The target was a DRBM domain-containing protein from Suillus.

Target sequence: MSRYTIALNNHYQSRRRLHAVTWAEVQSGPPHALSWTMTCKVEGEVISTATANQKGVAKEEAARIACERLGIN

Starting minibinder sequence: QPIPFVARVEAKANLDVLEKLVKPISPRLARLVRRLRNASEEEMREIAKDAGPGIKAYFDENGDLVIELLPDFKD

Folding the sequences together gives this model.
């Protein structure tokens, strides 16, 4: 489920700004308790960061925050 | 067991985020990230090969920079 990630990407793709959104991901912690931090930059500014026990969850939450802050539905 | 740390960065511009995240972990790792941040893409590949003991740095099949701390990592 990538509703917000898709919405974020579609917004900038429709404006011919495909590379406007970039990601940094950090995986840390012991093998049985991994933590994933996803940070979203848009046009050179950090818009959101989120941490979760699964990469996809962290990415989608960071995308949700980005959509909220940027007014993307 | 050593605590694994893996970072993957889609664009060079996101190295500023990574530098801040690693600084409290290791000044040596932070210096490596800063060198990568200041380098051309071609220079980044040479810097990655010379990452030093306990650090593995490389570009994955998508062209993203990956930095891993190995079990023998010492600051």
């Amino acid at each position: 489920m990538s509703r917000y990630t898709i919405a974020l990407n579609n917004h900038y793709q429709s404006r011919r700004r495909l590379h406007a959104v970039t990601w940094a991901e950090v995986q840390s912690g012991p093998p049985h308790a991994l933590s994933w931090t996803m940070t979203c930059k848009v046009e050179g500014e950090v818009i959101s960061t989120a941490t979760a026990n699964q990469k996809g969850v962290a990415k989608e939450e960071a995308a949700r925050i980005a959509c909220e802050r940027l007014g993307i539905n | 067991q050593p605590i694994p740390f893996v970072a993957r960065v889609e664009a060079k511009a996101n190295l500023d985020v990574l530098e801040k995240l690693v600084k409290p972990i290791s000044p040596r790792l932070a210096r490596l990230v800063r060198r990568l941040r200041n380098a051309s893409e071609e220079e980044m590949r040479e810097i990655a090969k010379d990452a030093g003991p306990g650090i593995k740095a490389y570009f994955d099949e998508n062209g993203d920079l990956v930095i891993e701390l190995l079990p023998d990592f010492k600051d």

All structures and outcomes described here were predicted by computation, and none was measured.

## Candidate 1: positions 7 and 10

For the binder carrying valine in place of Ala7 and glutamine in place of Glu10, the predicted association with the target was disfavored relative to the starting sequence, which remained the parent. Ala7, in the binder's first strand, had only grazed the target. Glu10, in the following loop, had lain against target Trp23 and hydrogen-bonded to its backbone. The new complex could not be modelled with confidence, so the cause was unclear.

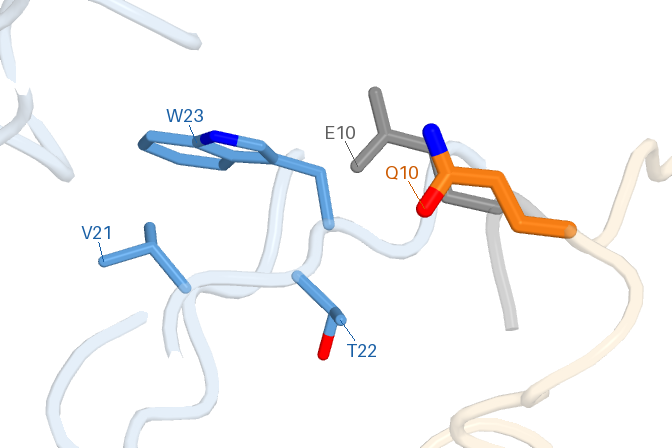
Glutamine in place of Glu10 near target Val21, Thr22 and Trp23, with the old side chain gray, the new one orange and target residues blue. The close-ups each come from a single predicted structure, whose polar contacts are dashed; the discussion ignores those that don't recur across predictions.

## Candidate 2: positions 3 and 4

In the variant with phenylalanine in place of both Ile3 and Pro4, predicted recognition of the target was far better, and this became the parent sequence. In the binder's N-terminal loop, position 3 added target Ser28 to its contact with Gly29. Position 4 kept its backbone hydrogen bond to Gly29 but shifted its packing from target Gly29 and Pro30 to Gln27 and Leu34. The large rings probably buried more surface, though their separate contributions were unknown.

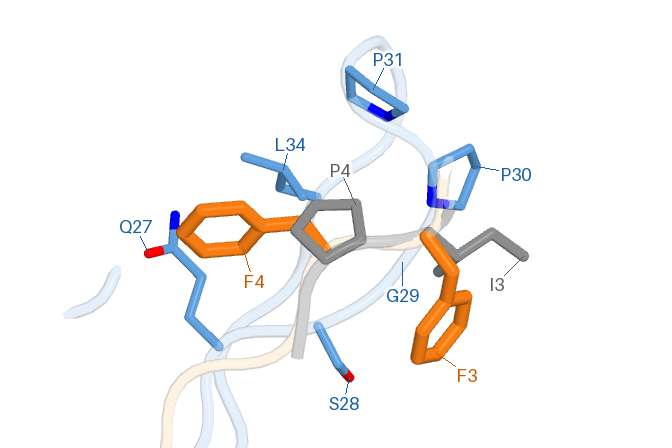
Phenylalanine in place of Ile3 and Pro4, with target Gln27 through Pro31 and Leu34.

## Candidate 3: positions 4 and 10

Relative to the parent sequence, methionine in place of Phe4 and phenylalanine in place of Glu10 made a far poorer predicted binder. Met4 still reached target Leu34 but lost Gln27. Phe10 rested on target Trp23 and Glu25 and kept the backbone pairing with Trp23, but its ring could not supply the glutamate side chain's hydrogen bond. Either loss may have mattered.

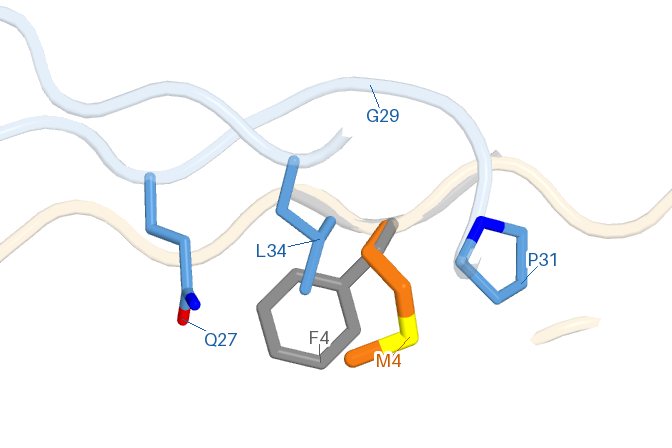
Methionine in place of Phe4, with target Gln27, Gly29, Pro31 and Leu34.

## Candidate 4: position 14

The variant with phenylalanine in place of Asn14 was predicted to preserve affinity, and the parent sequence was retained. Asn14, in the binder's first helix, had hydrogen-bonded to target Thr22. The ring gave up that bond and spread over target Thr22, Trp23, Ala24, Thr39 and Lys41, while binder Val17 lost contact with Thr39. The gains and losses apparently cancelled.

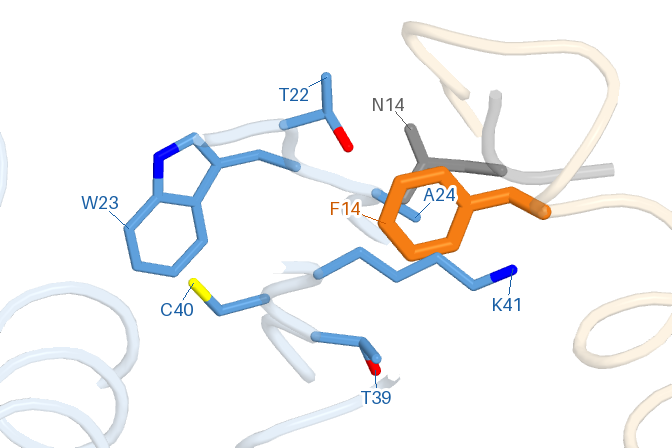
Phenylalanine in place of Asn14, with target Thr22 through Ala24 and Thr39 through Lys41.

## Candidate 5: positions 4 and 14

With proline in place of Phe4 and alanine in place of Asn14, the modelled association was strongly disfavored relative to the parent sequence. Pro4 returned to target Gly29 and Pro30, giving up Gln27 and Leu34. Ala14 was too small to fill its site and could not hydrogen-bond to target Thr22. The interface thus thinned at both ends, a plausible reason for the drop.

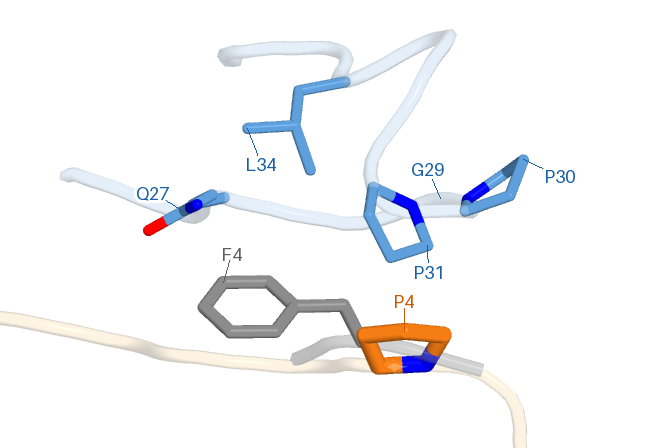
Proline in place of Phe4, with target Gln27, Gly29, Pro30, Pro31 and Leu34.

## Candidate 6: position 5

In the variant with isoleucine in place of Phe5, computed recognition of the target was poorer. Phe5, in the binder's first strand, had rested on target Val26, whereas isoleucine merely brushed Gln27. Binder Leu21 gained contact with Val26, but Phe4 lost target Gln27. The shorter, branched side chain seemed less able than the ring to cover this hydrophobic spot.

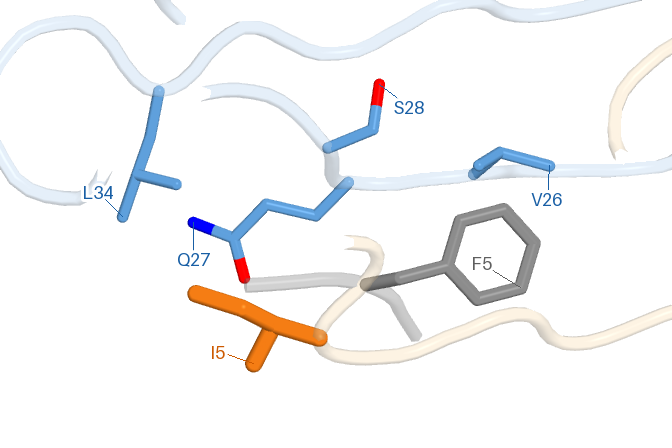
Isoleucine in place of Phe5, with target Val26, Gln27, Ser28 and Leu34.

## Candidate 7: positions 3 and 4

Compared with the parent sequence, glycine in place of Phe3 and proline in place of Phe4 gave a much poorer predicted binder. Lacking a side chain, Gly3 lost the packing on target Ser28 and Gly29. Pro4 met target Pro31, but its contacts with Gln27 and Leu34 and its backbone bond to Gly29 disappeared. Removing both rings probably loosened the binder's hold on this target loop.

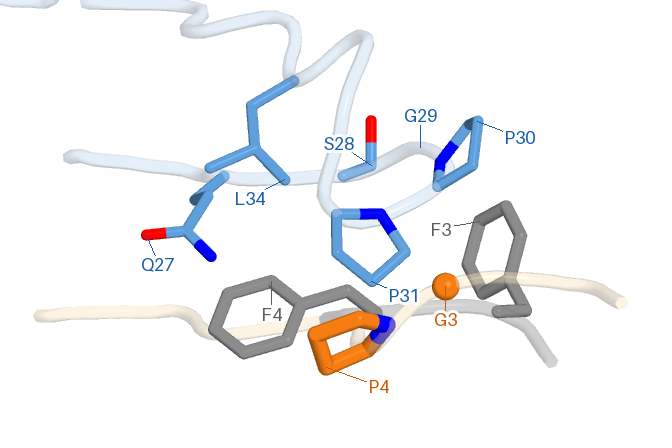
Glycine in place of Phe3 and proline in place of Phe4, with target Gln27 through Pro31 and Leu34.

## Candidate 8: positions 3 and 8

The variant with leucine in place of Phe3 and phenylalanine in place of Arg8 was predicted to lower affinity sharply. Arg8, in the binder's first strand, had formed a salt bridge with target Glu25, which an uncharged ring cannot do. Leucine also offered less bulk for target Ser28 and Gly29. No reliable arrangement of the complex emerged, so these explanations remained tentative.

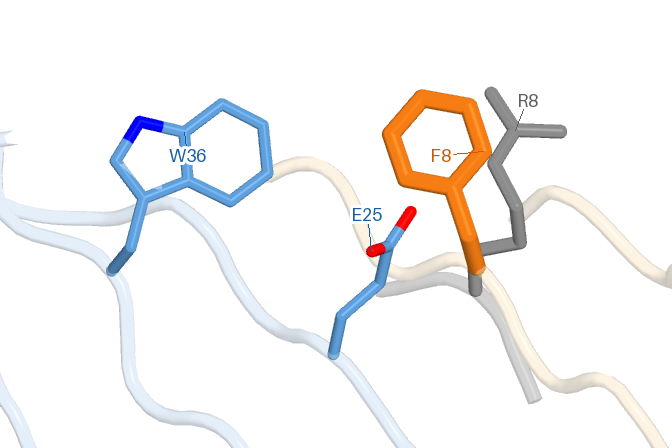
Phenylalanine in place of Arg8, with target Glu25 and Trp36.

## Candidate 9: position 13

For the binder carrying serine in place of Ala13, the predicted association was favored over the parent sequence, and the mutation was carried forward. This residue in the first helix hydrogen-bonded through its backbone to target Lys41 both before and after. A small polar side chain is a reasonable neighbor for lysine, but the contacts did not explain the gain.

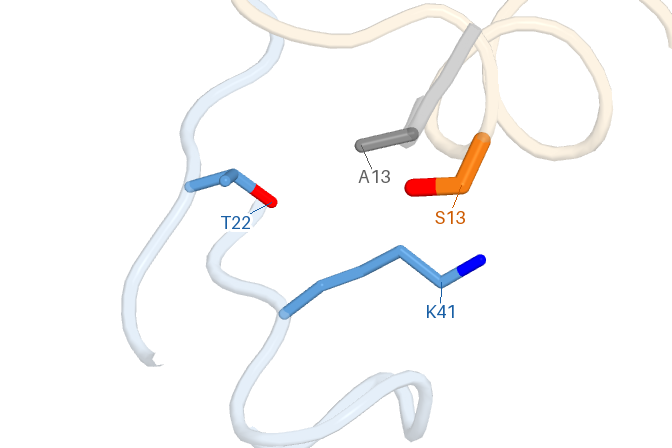
Serine in place of Ala13, with target Thr22 and Lys41.

## Candidate 10: position 4

In the variant with leucine in place of Phe4, modelled recognition was intact, and the parent sequence stayed unchanged. Like phenylalanine, leucine lay against target Gln27 and Leu34 and kept the backbone bond to Gly29. This suggested that the site could be filled by a bulky hydrophobic group without an aromatic ring.

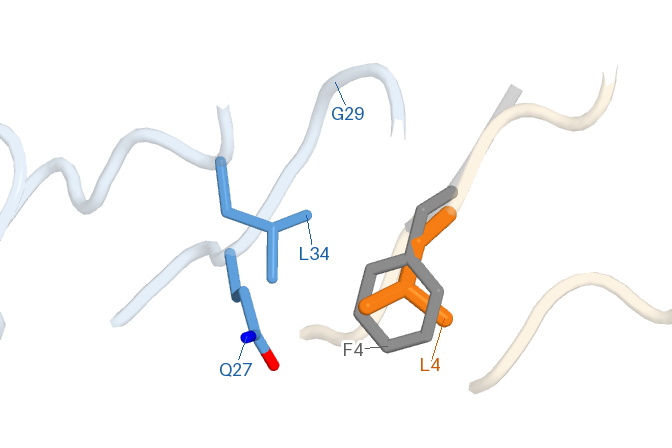
Leucine in place of Phe4, with target Gln27, Gly29 and Leu34.

## Candidate 11: positions 6 and 21

Relative to the parent sequence, threonine in place of Val6 and alanine in place of Leu21 made a better predicted binder, and both were adopted. Threonine, which suits a strand as valine does, kept the backbone pairing with target Gln27. Position 21, in the first helix, only skimmed target Val26 before and after. Binder Val17 gained contact with target Ala24 as Asn14 lost it, and Phe4 lost target Gln27. These shifts neither clearly explained the gain nor singled out either mutation.

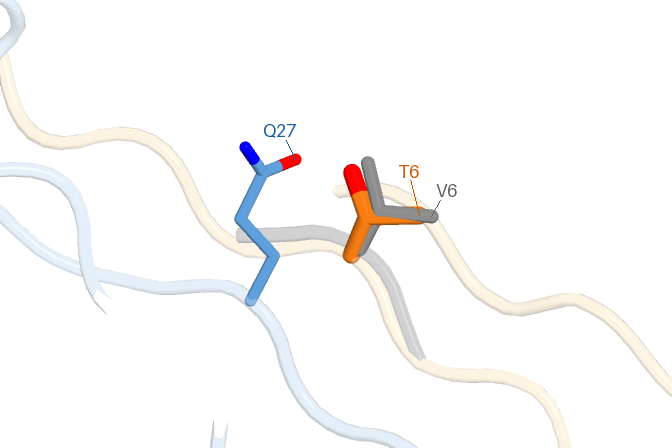
Threonine in place of Val6, with target Gln27.

## Candidate 12: positions 14 and 38

The variant with phenylalanine in place of Asn14 and leucine in place of Asn38 was computed to be affinity-preserving and was not adopted. Position 38, in the binder's second helix, made no lasting target contact with either residue. Phe14 again exchanged the bond to target Thr22 for broad packing, and binder Ser13 gained a hydrogen bond to target Lys41. However, binder Asp16 lost its salt bridge to Lys41, and Ala11 and Val17 lost packing, which probably offset the gains.

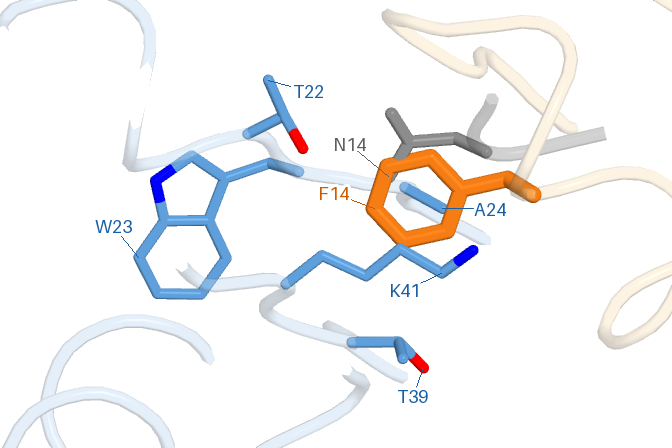
Phenylalanine in place of Asn14, with target Thr22, Trp23, Ala24, Thr39 and Lys41.

## Candidate 13: positions 4 and 16

With tyrosine in place of Phe4 and glutamate in place of Asp16, the predicted association was disfavored relative to the parent sequence. Tyr4 kept target Leu34 and the Gly29 bond but lost Pro31, which Phe4 contacted in this parent. Glu16, in the first helix, retained the negative charge yet no longer formed the salt bridge with target Lys41. The added hydroxyl or the longer acid may have fitted less well.

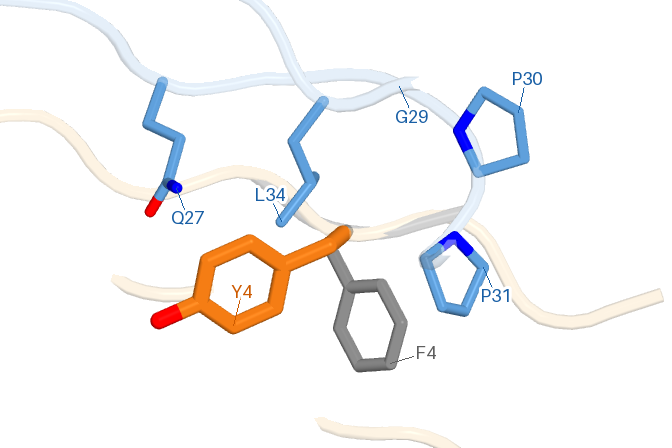
Tyrosine in place of Phe4, with target Gln27, Gly29, Pro30, Pro31 and Leu34.

## Candidate 14: positions 5 and 18

In the variant with isoleucine in place of Phe5 and methionine in place of Leu18, predicted recognition was far poorer. Ile5 left target Val26, instead touching Leu34 and pairing its backbone with Gln27, which suggested a shifted strand. Met18, in the first helix, lost leucine's faint contact with Val26, and binder Pro2 lost target Pro31. Uncovering Val26 was a likely cost, although methionine's share was unknown.

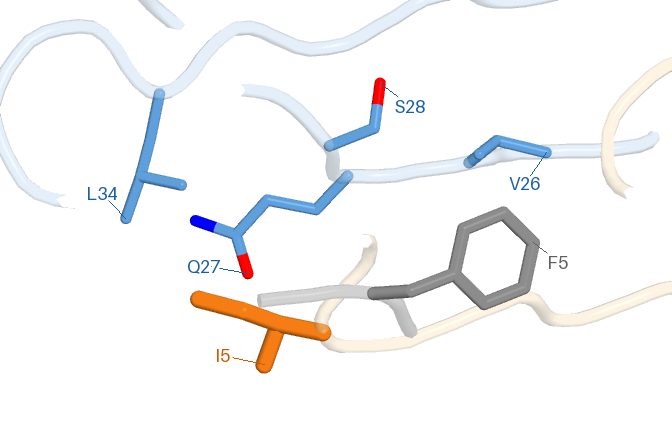
Isoleucine in place of Phe5, with target Val26, Gln27, Ser28 and Leu34.

## Candidate 15: position 8

Against the parent sequence, asparagine in place of Arg8 gave a much poorer predicted binder. Asparagine kept the backbone pairing and packing with target Glu25 but lost the salt bridge. With no other mutation present, this suggested that the charge pair was valuable enough to outweigh any repulsion between arginine and nearby target Lys55.

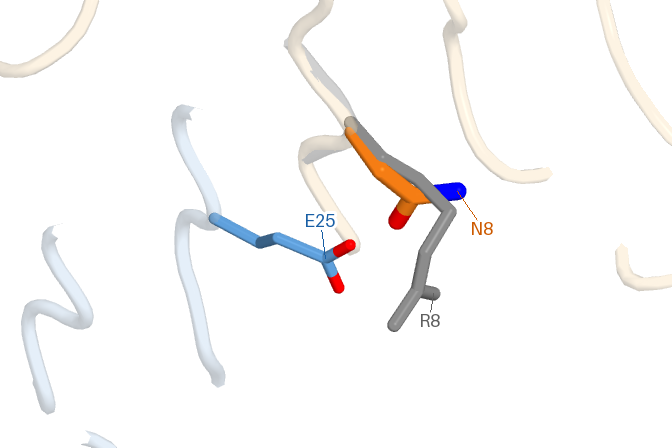
Asparagine in place of Arg8, with target Glu25.

## Candidate 16: position 14

The variant with phenylalanine in place of Asn14, now alone on the current parent sequence, was predicted to preserve affinity and was not carried forward. As in candidate 12, the ring covered target Thr22 through Ala24, Thr39 and Lys41, and binder Ser13 gained a bond to Lys41. The Thr22 hydrogen bond, the Asp16 salt bridge and packing by binder Ala11 and Val17 were lost, so the ring appeared simply to replace existing interactions.

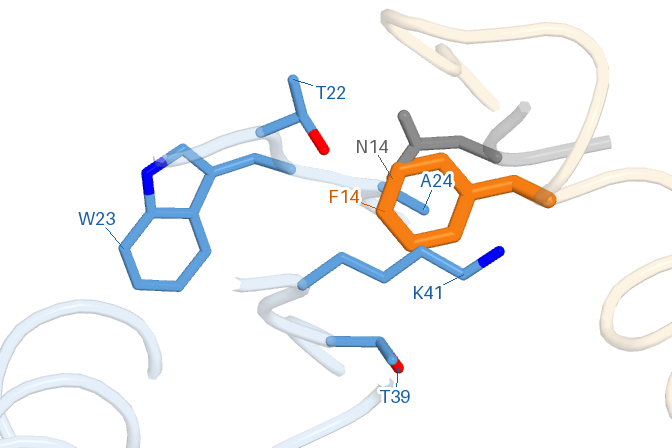
Phenylalanine in place of Asn14, with target Thr22, Trp23, Ala24, Thr39 and Lys41.

## What the predictions favored

Candidate 11 was the best overall, with a confidently modelled interface and far better predicted binding than the starting sequence. It carried Phe3, Phe4, Thr6, Ser13 and Ala21.

Final sequence: QPFFFTARVEAKSNLDVLEKAVKPISPRLARLVRRLRNASEEEMREIAKDAGPGIKAYFDENGDLVIELLPDFKD

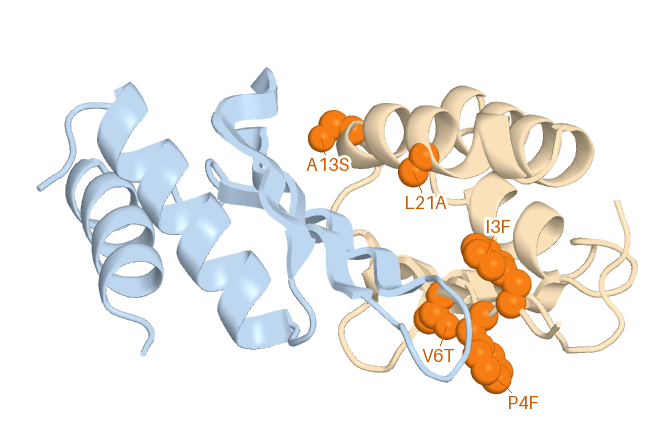
The final complex, with the target pale blue, the binder pale orange and side chains that differ from the start as orange spheres.

The predictions favored a binder running along the target's strand, with backbone bonds from positions 4, 6, 8 and 10 to target Gly29, Gln27, Glu25 and Trp23. They favored bulky hydrophobic residues at the N-terminal end: phenylalanine at 3 over target Ser28 and Gly29, phenylalanine or leucine at 4 against Leu34, and phenylalanine at 5 on Val26. Further along, the preferred residues were arginine at 8 for target Glu25, glutamate at 10 by Trp23, and serine at 13 and aspartate at 16 by Lys41. Position 14 accepted asparagine or phenylalanine, and Thr6 and Ala21 were favored as a pair.

The clearest mutations to avoid were isoleucine in place of Phe5 and asparagine in place of Arg8. Shrinking Phe3, putting proline, methionine or tyrosine at 4, replacing Glu10 and lengthening Asp16 were also disfavored, though each was only tested alongside another mutation.